# Fitting a nanobody to a Streptomyces sigma factor

How does a protein grip a surface that is both charged and greasy? On this Streptomyces sigma factor, acidic side chains share a helical site with hydrophobic ones, and covering the second kind risks stripping water from the first. Our binder is a nanobody, numbered sequentially along its chain.

Here is the target: MTSDEALIRTLYAEHGKALLSYATRLSGDREVAEDVVQETLIRAWRQPEAMANPAMSRRGWLLTVVRDTVIDRFRAEPARSR

And here is the starting nanobody: QVQLQESGGGLVQAGGSLRLSCAASGGITNFPIMGWFRQAPGKEREFVAASVRSDGSTYYADSVRGRFTISRDNAKNTVYLEMNSLKPEDTAVYYCAAVLLPVTDRRNPRRYYFWGQGTQVTVSS

Predicted starting complex, target first:
């Protein structure tokens, strides 16, 4: 298991329930919330300096990313190009 | 960064066989679910097969069941699609895809966050 994989799994173990709960409240849809949490953890993985920054709590930052991700998905209207 | 690289596509006669490979590399290689999707010209992307790492479960679209076999080599971070008894309607670009977290709806392409670039499979009649 790479250190990147370990980080993602640790974040999910520590914060996943809170992130899912918040995402579900914001989106009203559990499947959307699961997708949002996955995207949130990927964003965290891509920004490790934000996760290491003592000026912001890790959970607070993750919850902010959840909110922003739900907002972005809402703006992007699900007129899927299939 | 994460890369999914497909290989093994090509031109084959109806009734023939091909084996597709998808190697995962980069920062994340050990995905809970890896799968295959395909898209024919003018059609929507459709589910083909998925493999679950934790218990080795496999899932197939009805149109390919009995003809296609998905398998994994976890030591190589690679998923395979063995395609037998190929038909012209199997002609499509085949995409490898992966999910970062365990999910129950493995057939929905929206659940897959990581995607390969695709490999063309053409089955001549």

Every structure and outcome comes from computation rather than experiment. We compare each candidate with the parent, the best design so far. At the outset, the model cannot reliably place the nanobody on the target.

## 1. Phe114→Glu

The Phe114→Glu variant's predicted interaction loses strength against the parent. An aromatic ring in CDR3 becomes an acid, but neither design docks convincingly, so contacts cannot tell us why.

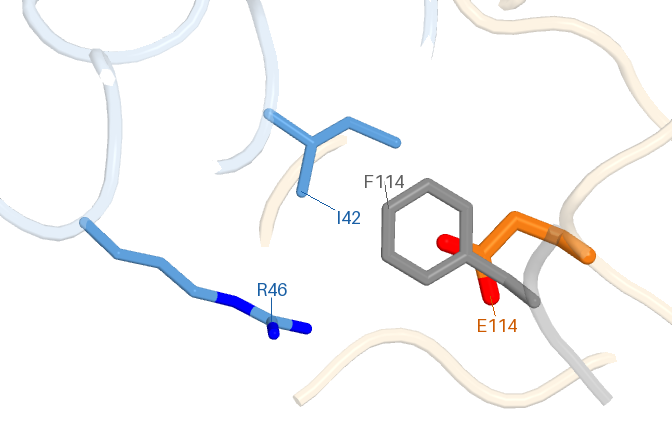
Phe114→Glu with target Ile42 and Arg46, showing the old side chain in gray, the new one in orange and target residues in blue. Dashes in these pictures mark polar contacts in a single prediction; some don't hold up in repeat predictions, and the text doesn't count them.

## 2. Arg110→Met

Per the model, binding moves downward after Arg110→Met. CDR3 loses a positive charge, again with no dependable pose to interpret. We keep the starting design.

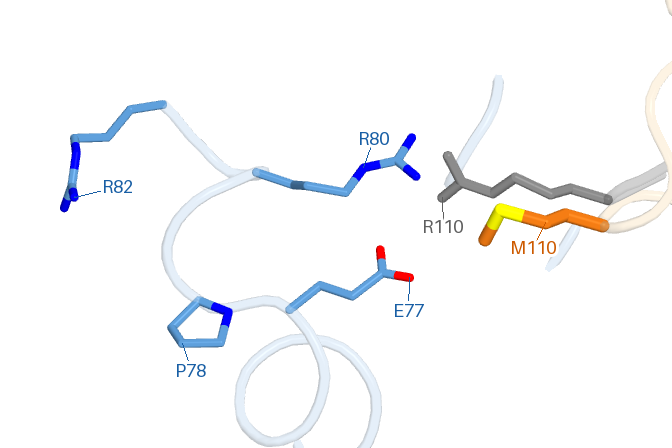
Arg110→Met with target Glu77, Pro78, Arg80 and Arg82.

## 3. Val99→Pro, Arg110→Met, Tyr113→Lys

With Val99→Pro, Arg110→Met and Tyr113→Lys, all in CDR3, predicted binding improves greatly. Now we have a defined complex. Lys113 forms salt bridges with the target's Asp35 and Glu39 and lies against Gln38 and Ile42, despite the like charge of Arg73 nearby. Pro99 only grazes target Gln38, and Met110 grazes Asp35.

A lysine between two acids is an attractive explanation, though proline may also shape the loop, and we cannot divide the credit. All three mutations carry forward.

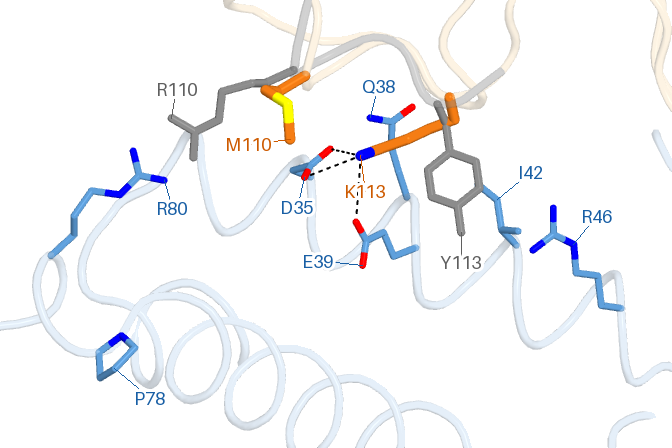
Tyr113→Lys and Arg110→Met with target residues including Asp35, Gln38, Glu39 and Ile42.

## 4. Phe114→His

The Phe114→His variant's engagement with the target likely fades sharply. In the parent, this CDR3 ring rests on the target's Ile42 and Trp45. With histidine the pose becomes uncertain, perhaps because a smaller, polar ring suits that greasy patch poorly.

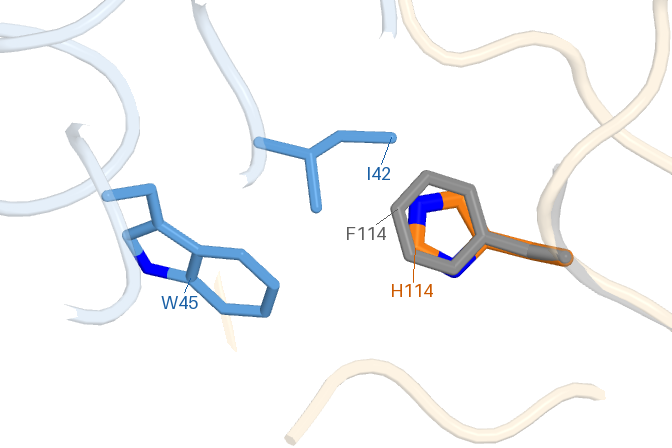
Phe114→His, overlaid on the parent's pose, with target Ile42 and Trp45.

## 5. Ile28→Phe, Val103→Tyr, Lys113→Gln

Together, Ile28→Phe, Val103→Tyr and Lys113→Gln are predicted to weaken binding greatly. The parent's Ile28, in CDR1, touches target Glu5 and Trp45, while Val103, in CDR3, touches Gln38. Both grow bulkier, and glutamine cannot make Lys113's salt bridges. Any of these could explain why no reliable pose remains.

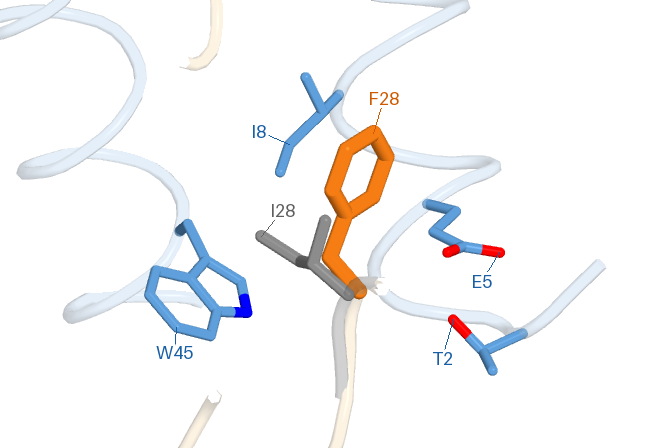
Ile28→Phe, overlaid on the parent's pose, with target Thr2, Glu5, Ile8 and Trp45.

## 6. Leu101→Val, Pro102→Tyr, Thr104→Glu

With Leu101→Val, Pro102→Tyr and Thr104→Glu in CDR3, the modelled interaction loses much of its strength. Leu101 normally nestles among the target's Tyr12, Val37, Gln38 and Leu41, Pro102 brushes Tyr12, and Thr104 hydrogen-bonds to Glu34. The candidate has no clear docking position. Shorter reach, a looser loop and an acid facing an acid are all plausible causes.

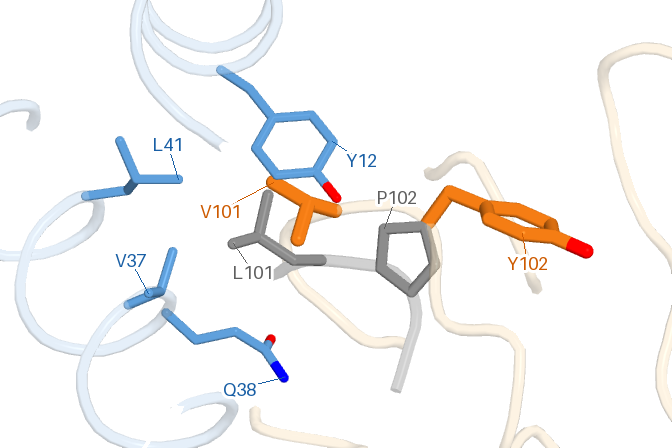
Leu101→Val and Pro102→Tyr with target Tyr12, Val37, Gln38 and Leu41.

## 7. Leu100→Asn

After Leu100→Asn, computed binding moves steeply downward. This CDR3 leucine sits against the target's Ile8, Leu41 and Ile42, and its backbone hydrogen-bonds to Gln38. Asparagine is similar in size but polar, and the model loses the pose. Burying an amide among hydrocarbons is probably costly.

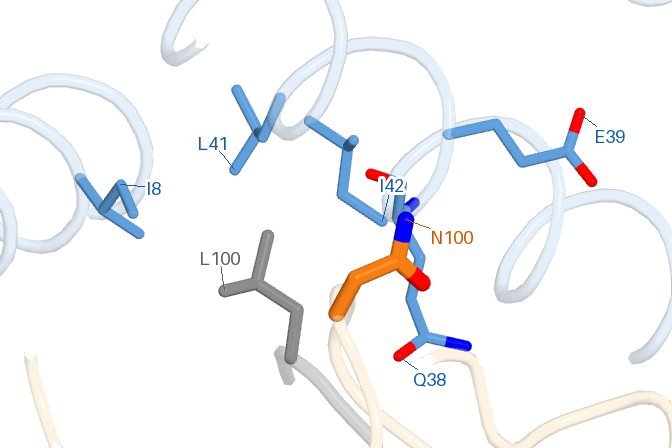
Leu100→Asn, overlaid on the parent's pose, with target Ile8, Gln38, Glu39, Leu41 and Ile42.

## 8. Thr29→His

With Thr29→His in CDR1, predicted binding improves over the parent. Threonine hydrogen-bonds to target Glu5 through both backbone and side chain, whereas histidine keeps only the backbone bond. Elsewhere, the binder's Thr104 gains contact with target Glu31. The local contacts don't explain the gain, but His29 joins the parent.

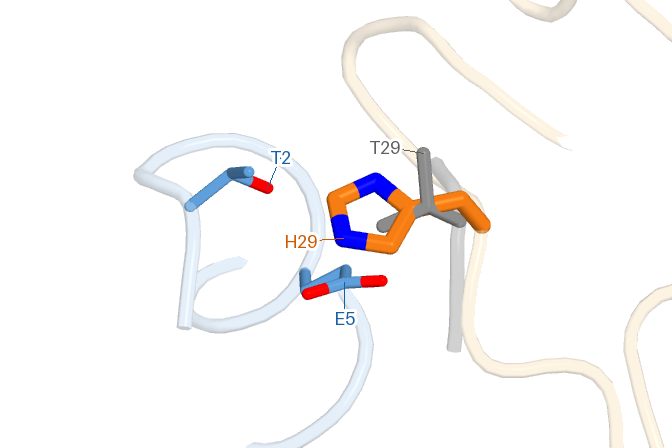
Thr29→His with target Thr2 and Glu5.

## 9. Gly26→Ala, Gly27→Trp, Pro99→Arg

With Gly26→Ala, Gly27→Trp and Pro99→Arg, engagement likely fades a great deal. In the parent's CDR1, Gly26 skims target Thr2 and Gly27 makes a backbone hydrogen bond to it. Pro99, in CDR3, just reaches target Gln38. The candidate cannot be placed with confidence, possibly because the added bulk crowds the site or reshapes a loop.

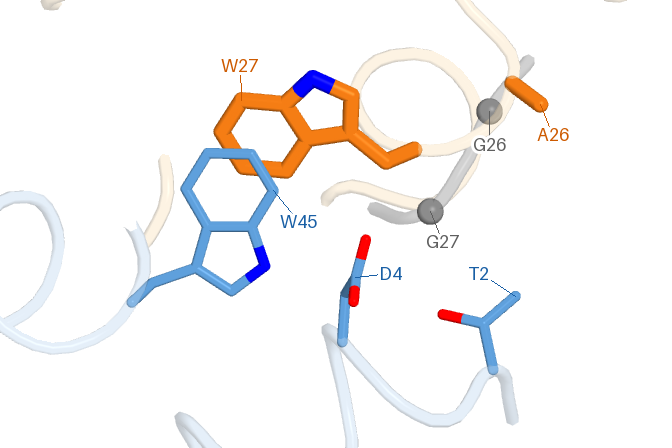
Gly27→Trp and Gly26→Ala with target Thr2, Asp4 and Trp45.

## 10. Lys113→Arg

Lys113→Arg is predicted to weaken binding substantially. Yet this CDR3 position keeps the same target neighbours, including its salt bridges to Asp35 and Glu39.

The differences lie elsewhere. The binder's Leu101 loses its backbone bond to target Gln38, and Thr104 leaves Glu31. Meanwhile, binder Leu100 gains packing with Gln38, and Arg111 gains a salt bridge to Glu31. The broader arginine may nudge the loop out of register, so charge alone seems insufficient.

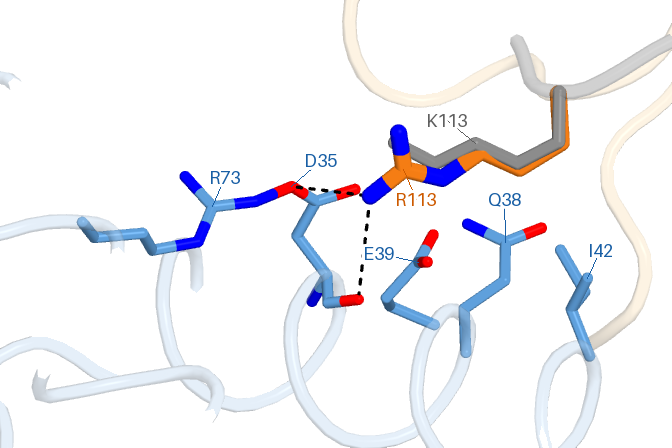
Lys113→Arg with target Asp35, Gln38, Glu39, Ile42 and Arg73.

## 11. Ile28→Ser, Val103→Ile, Asp105→Glu

The variant with Ile28→Ser, Val103→Ile and Asp105→Glu loses considerable predicted strength, along with a trustworthy pose. Serine offers little to replace CDR1's packing against target Glu5 and Trp45. In CDR3, the side chains beside target Gln38 and Glu31 each grow by a carbon, and the second stays acidic. We cannot separate these effects.

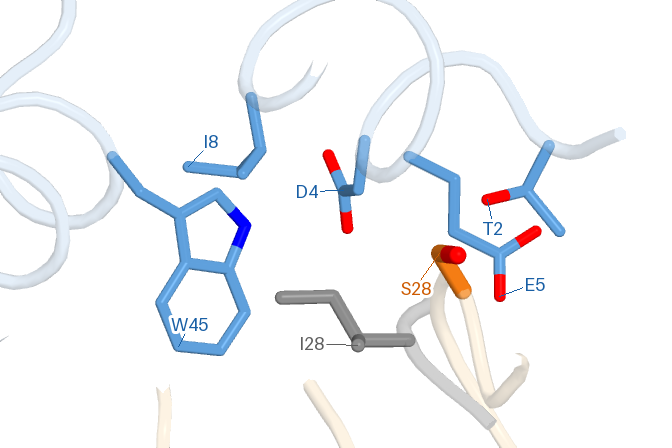
Ile28→Ser, overlaid on the parent's pose, with target residues including Glu5, Ile8 and Trp45.

## 12. Phe114→Leu

Per the model, Phe114→Leu sends binding far downward. Leucine keeps this CDR3 position hydrophobic, yet the arrangement against target Ile42 and Trp45 is no longer secure. Taken with histidine, this suggests a need for a broad, nonpolar aromatic face.

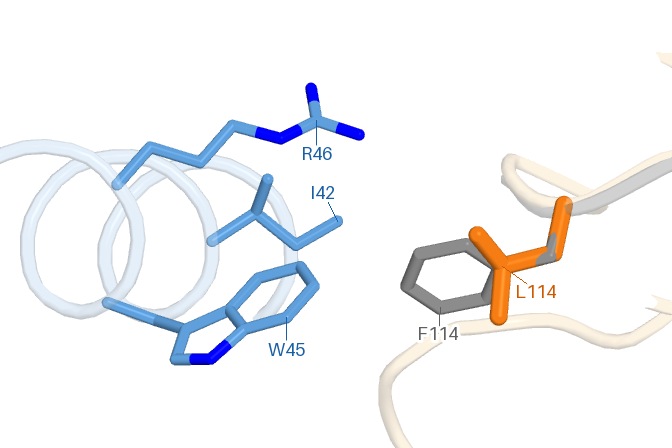
Phe114→Leu, overlaid on the parent's pose, with target Ile42, Trp45 and Arg46.

## 13. Gly27→Ala

With Gly27→Ala in CDR1, computed binding improves. Alanine retains the backbone hydrogen bond to target Thr2 and adds packing against Asp4, although the binder's Phe114 slips away from target Ile42. A methyl group may fill a small gap while steadying the loop. We carry Ala27 forward.

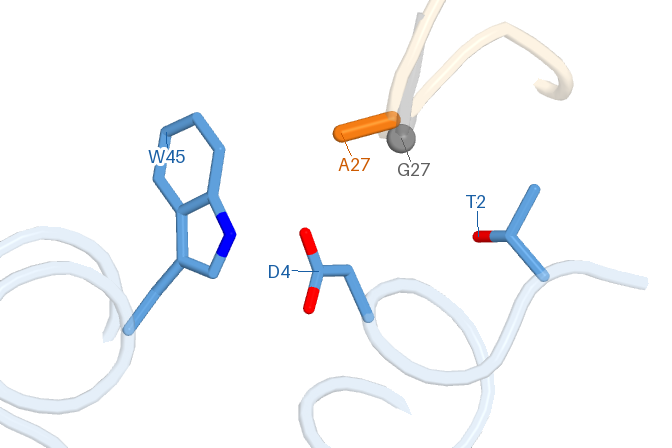
Gly27→Ala with target Thr2, Asp4 and Trp45.

## 14. Ile28→Lys, Thr104→Glu, Met110→Lys

With Ile28→Lys, Thr104→Glu and Met110→Lys, engagement likely fades severely, and the docking becomes unreliable. Lysines might seem suited to target Glu5 and Asp35, which the old residues touch. But CDR1 also gives up its hydrophobic partner for target Trp45, and CDR3 sets an acid where threonine bonded to Glu34. Either could outweigh the added attraction.

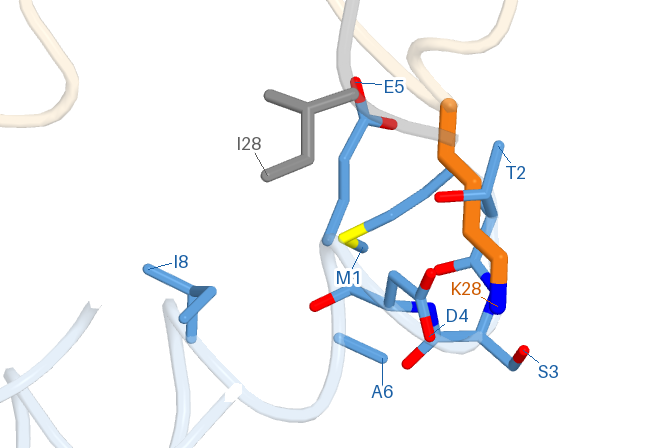
Ile28→Lys, overlaid on the parent's pose, with target residues including Asp4, Glu5 and Ile8.

## 15. Ala27→Gly, Asn30→Ile, Asp105→Gly

Ala27→Gly, Asn30→Ile and Asp105→Gly together are predicted to weaken binding greatly. In CDR1, Gly27 makes no lasting contact, and Ile30 trades asparagine's hydrogen bonds to target Glu5 for a glancing touch on Arg9.

In CDR3, Gly105 removes a like charge beside target Glu31, and Arg111 gains contacts there, but Leu100 leaves target Ile42. The electrostatic relief apparently fails to cover the losses.

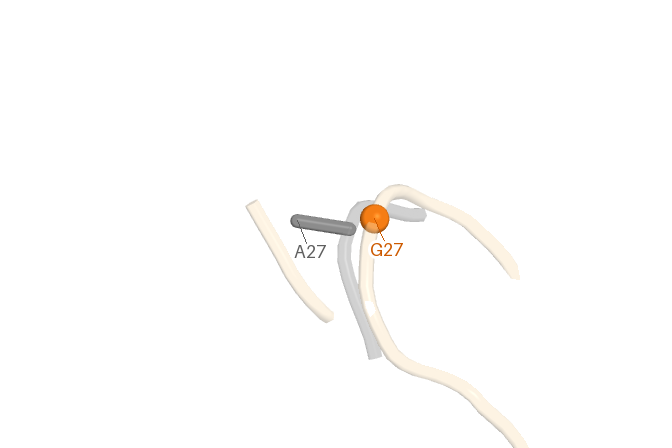
Ala27→Gly, with the parent overlaid on the new pose and no target residue near enough to draw.

## 16. Leu100→His

The Leu100→His variant's modelled interaction loses a great deal of strength. As with asparagine, a polar group replaces the CDR3 leucine facing target Ile8, Leu41 and Ile42, and no convincing pose survives. We infer that this patch wants hydrocarbon.

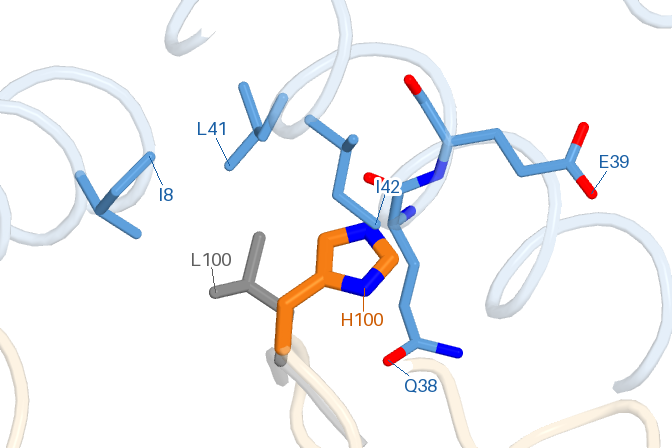
Leu100→His, overlaid on the parent's pose, with target Ile8, Gln38, Glu39, Leu41 and Ile42.

## 17. Leu100→Ile, Val103→Phe, Asp105→Ser

After Leu100→Ile, Val103→Phe and Asp105→Ser in CDR3, computed binding moves sharply downward. Ile100 keeps leucine's target contacts and adds packing with Gln38. Phe103 reaches target Glu34 as well as Gln38, while Ser105 scarcely meets Glu31.

However, the binder's Thr104 loses both hydrogen bonds to target Glu34, which now pairs with binder Arg111, and Leu101 leaves target Val37. The loop seems to shift, though we cannot blame one mutation.

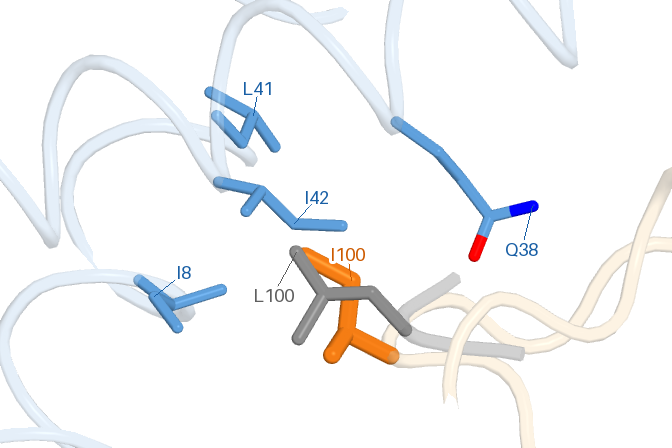
Leu100→Ile with target Ile8, Gln38, Leu41 and Ile42.

## What this target wants

The best design is candidate 13, with Gly27→Ala, Thr29→His, Val99→Pro, Arg110→Met and Tyr113→Lys. It has a confidently modelled interface and is predicted to bind far better than the starting nanobody.

Its sequence is: QVQLQESGGGLVQAGGSLRLSCAASGAIHNFPIMGWFRQAPGKEREFVAASVRSDGSTYYADSVRGRFTISRDNAKNTVYLEMNSLKPEDTAVYYCAAPLLPVTDRRNPMRYKFWGQGTQVTVSS

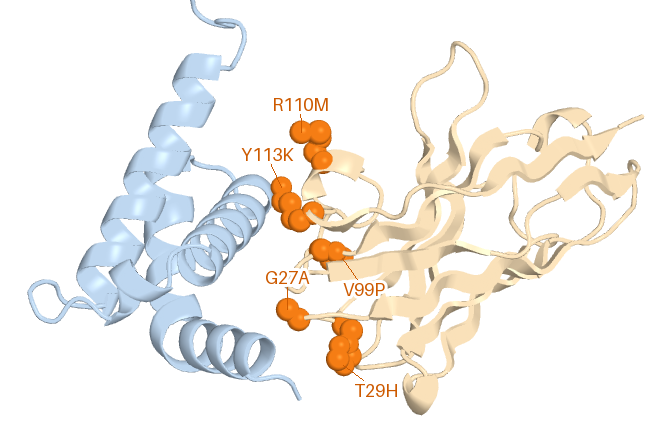
The final complex, with the target in pale blue, the binder in pale orange and side chains that differ from the start as orange spheres.

The predictions favor a hydrophobic centre. The binder's Leu100 and Leu101 cover the target's Ile8, Tyr12, Val37, Leu41 and Ile42, and their backbones bond to Gln38. Phe114, Ile28 and framework Val2 gather around target Trp45.

Around that centre, they favor well-fitted partners for the target's acids: Lys113 for Asp35 and Glu39, Arg111 for Asp35, and neutral hydrogen bonders, Thr104 and Asn30, for Glu34 and Glu5. In CDR1, they prefer a small alanine at 27 and histidine at 29.

They argue against polar residues at binder position 100, replacing Phe114, and arginine at 113. Changes at 28, 101, 103, 104 and 105 also fare poorly in the model, but only in combinations, so treat those warnings as tentative.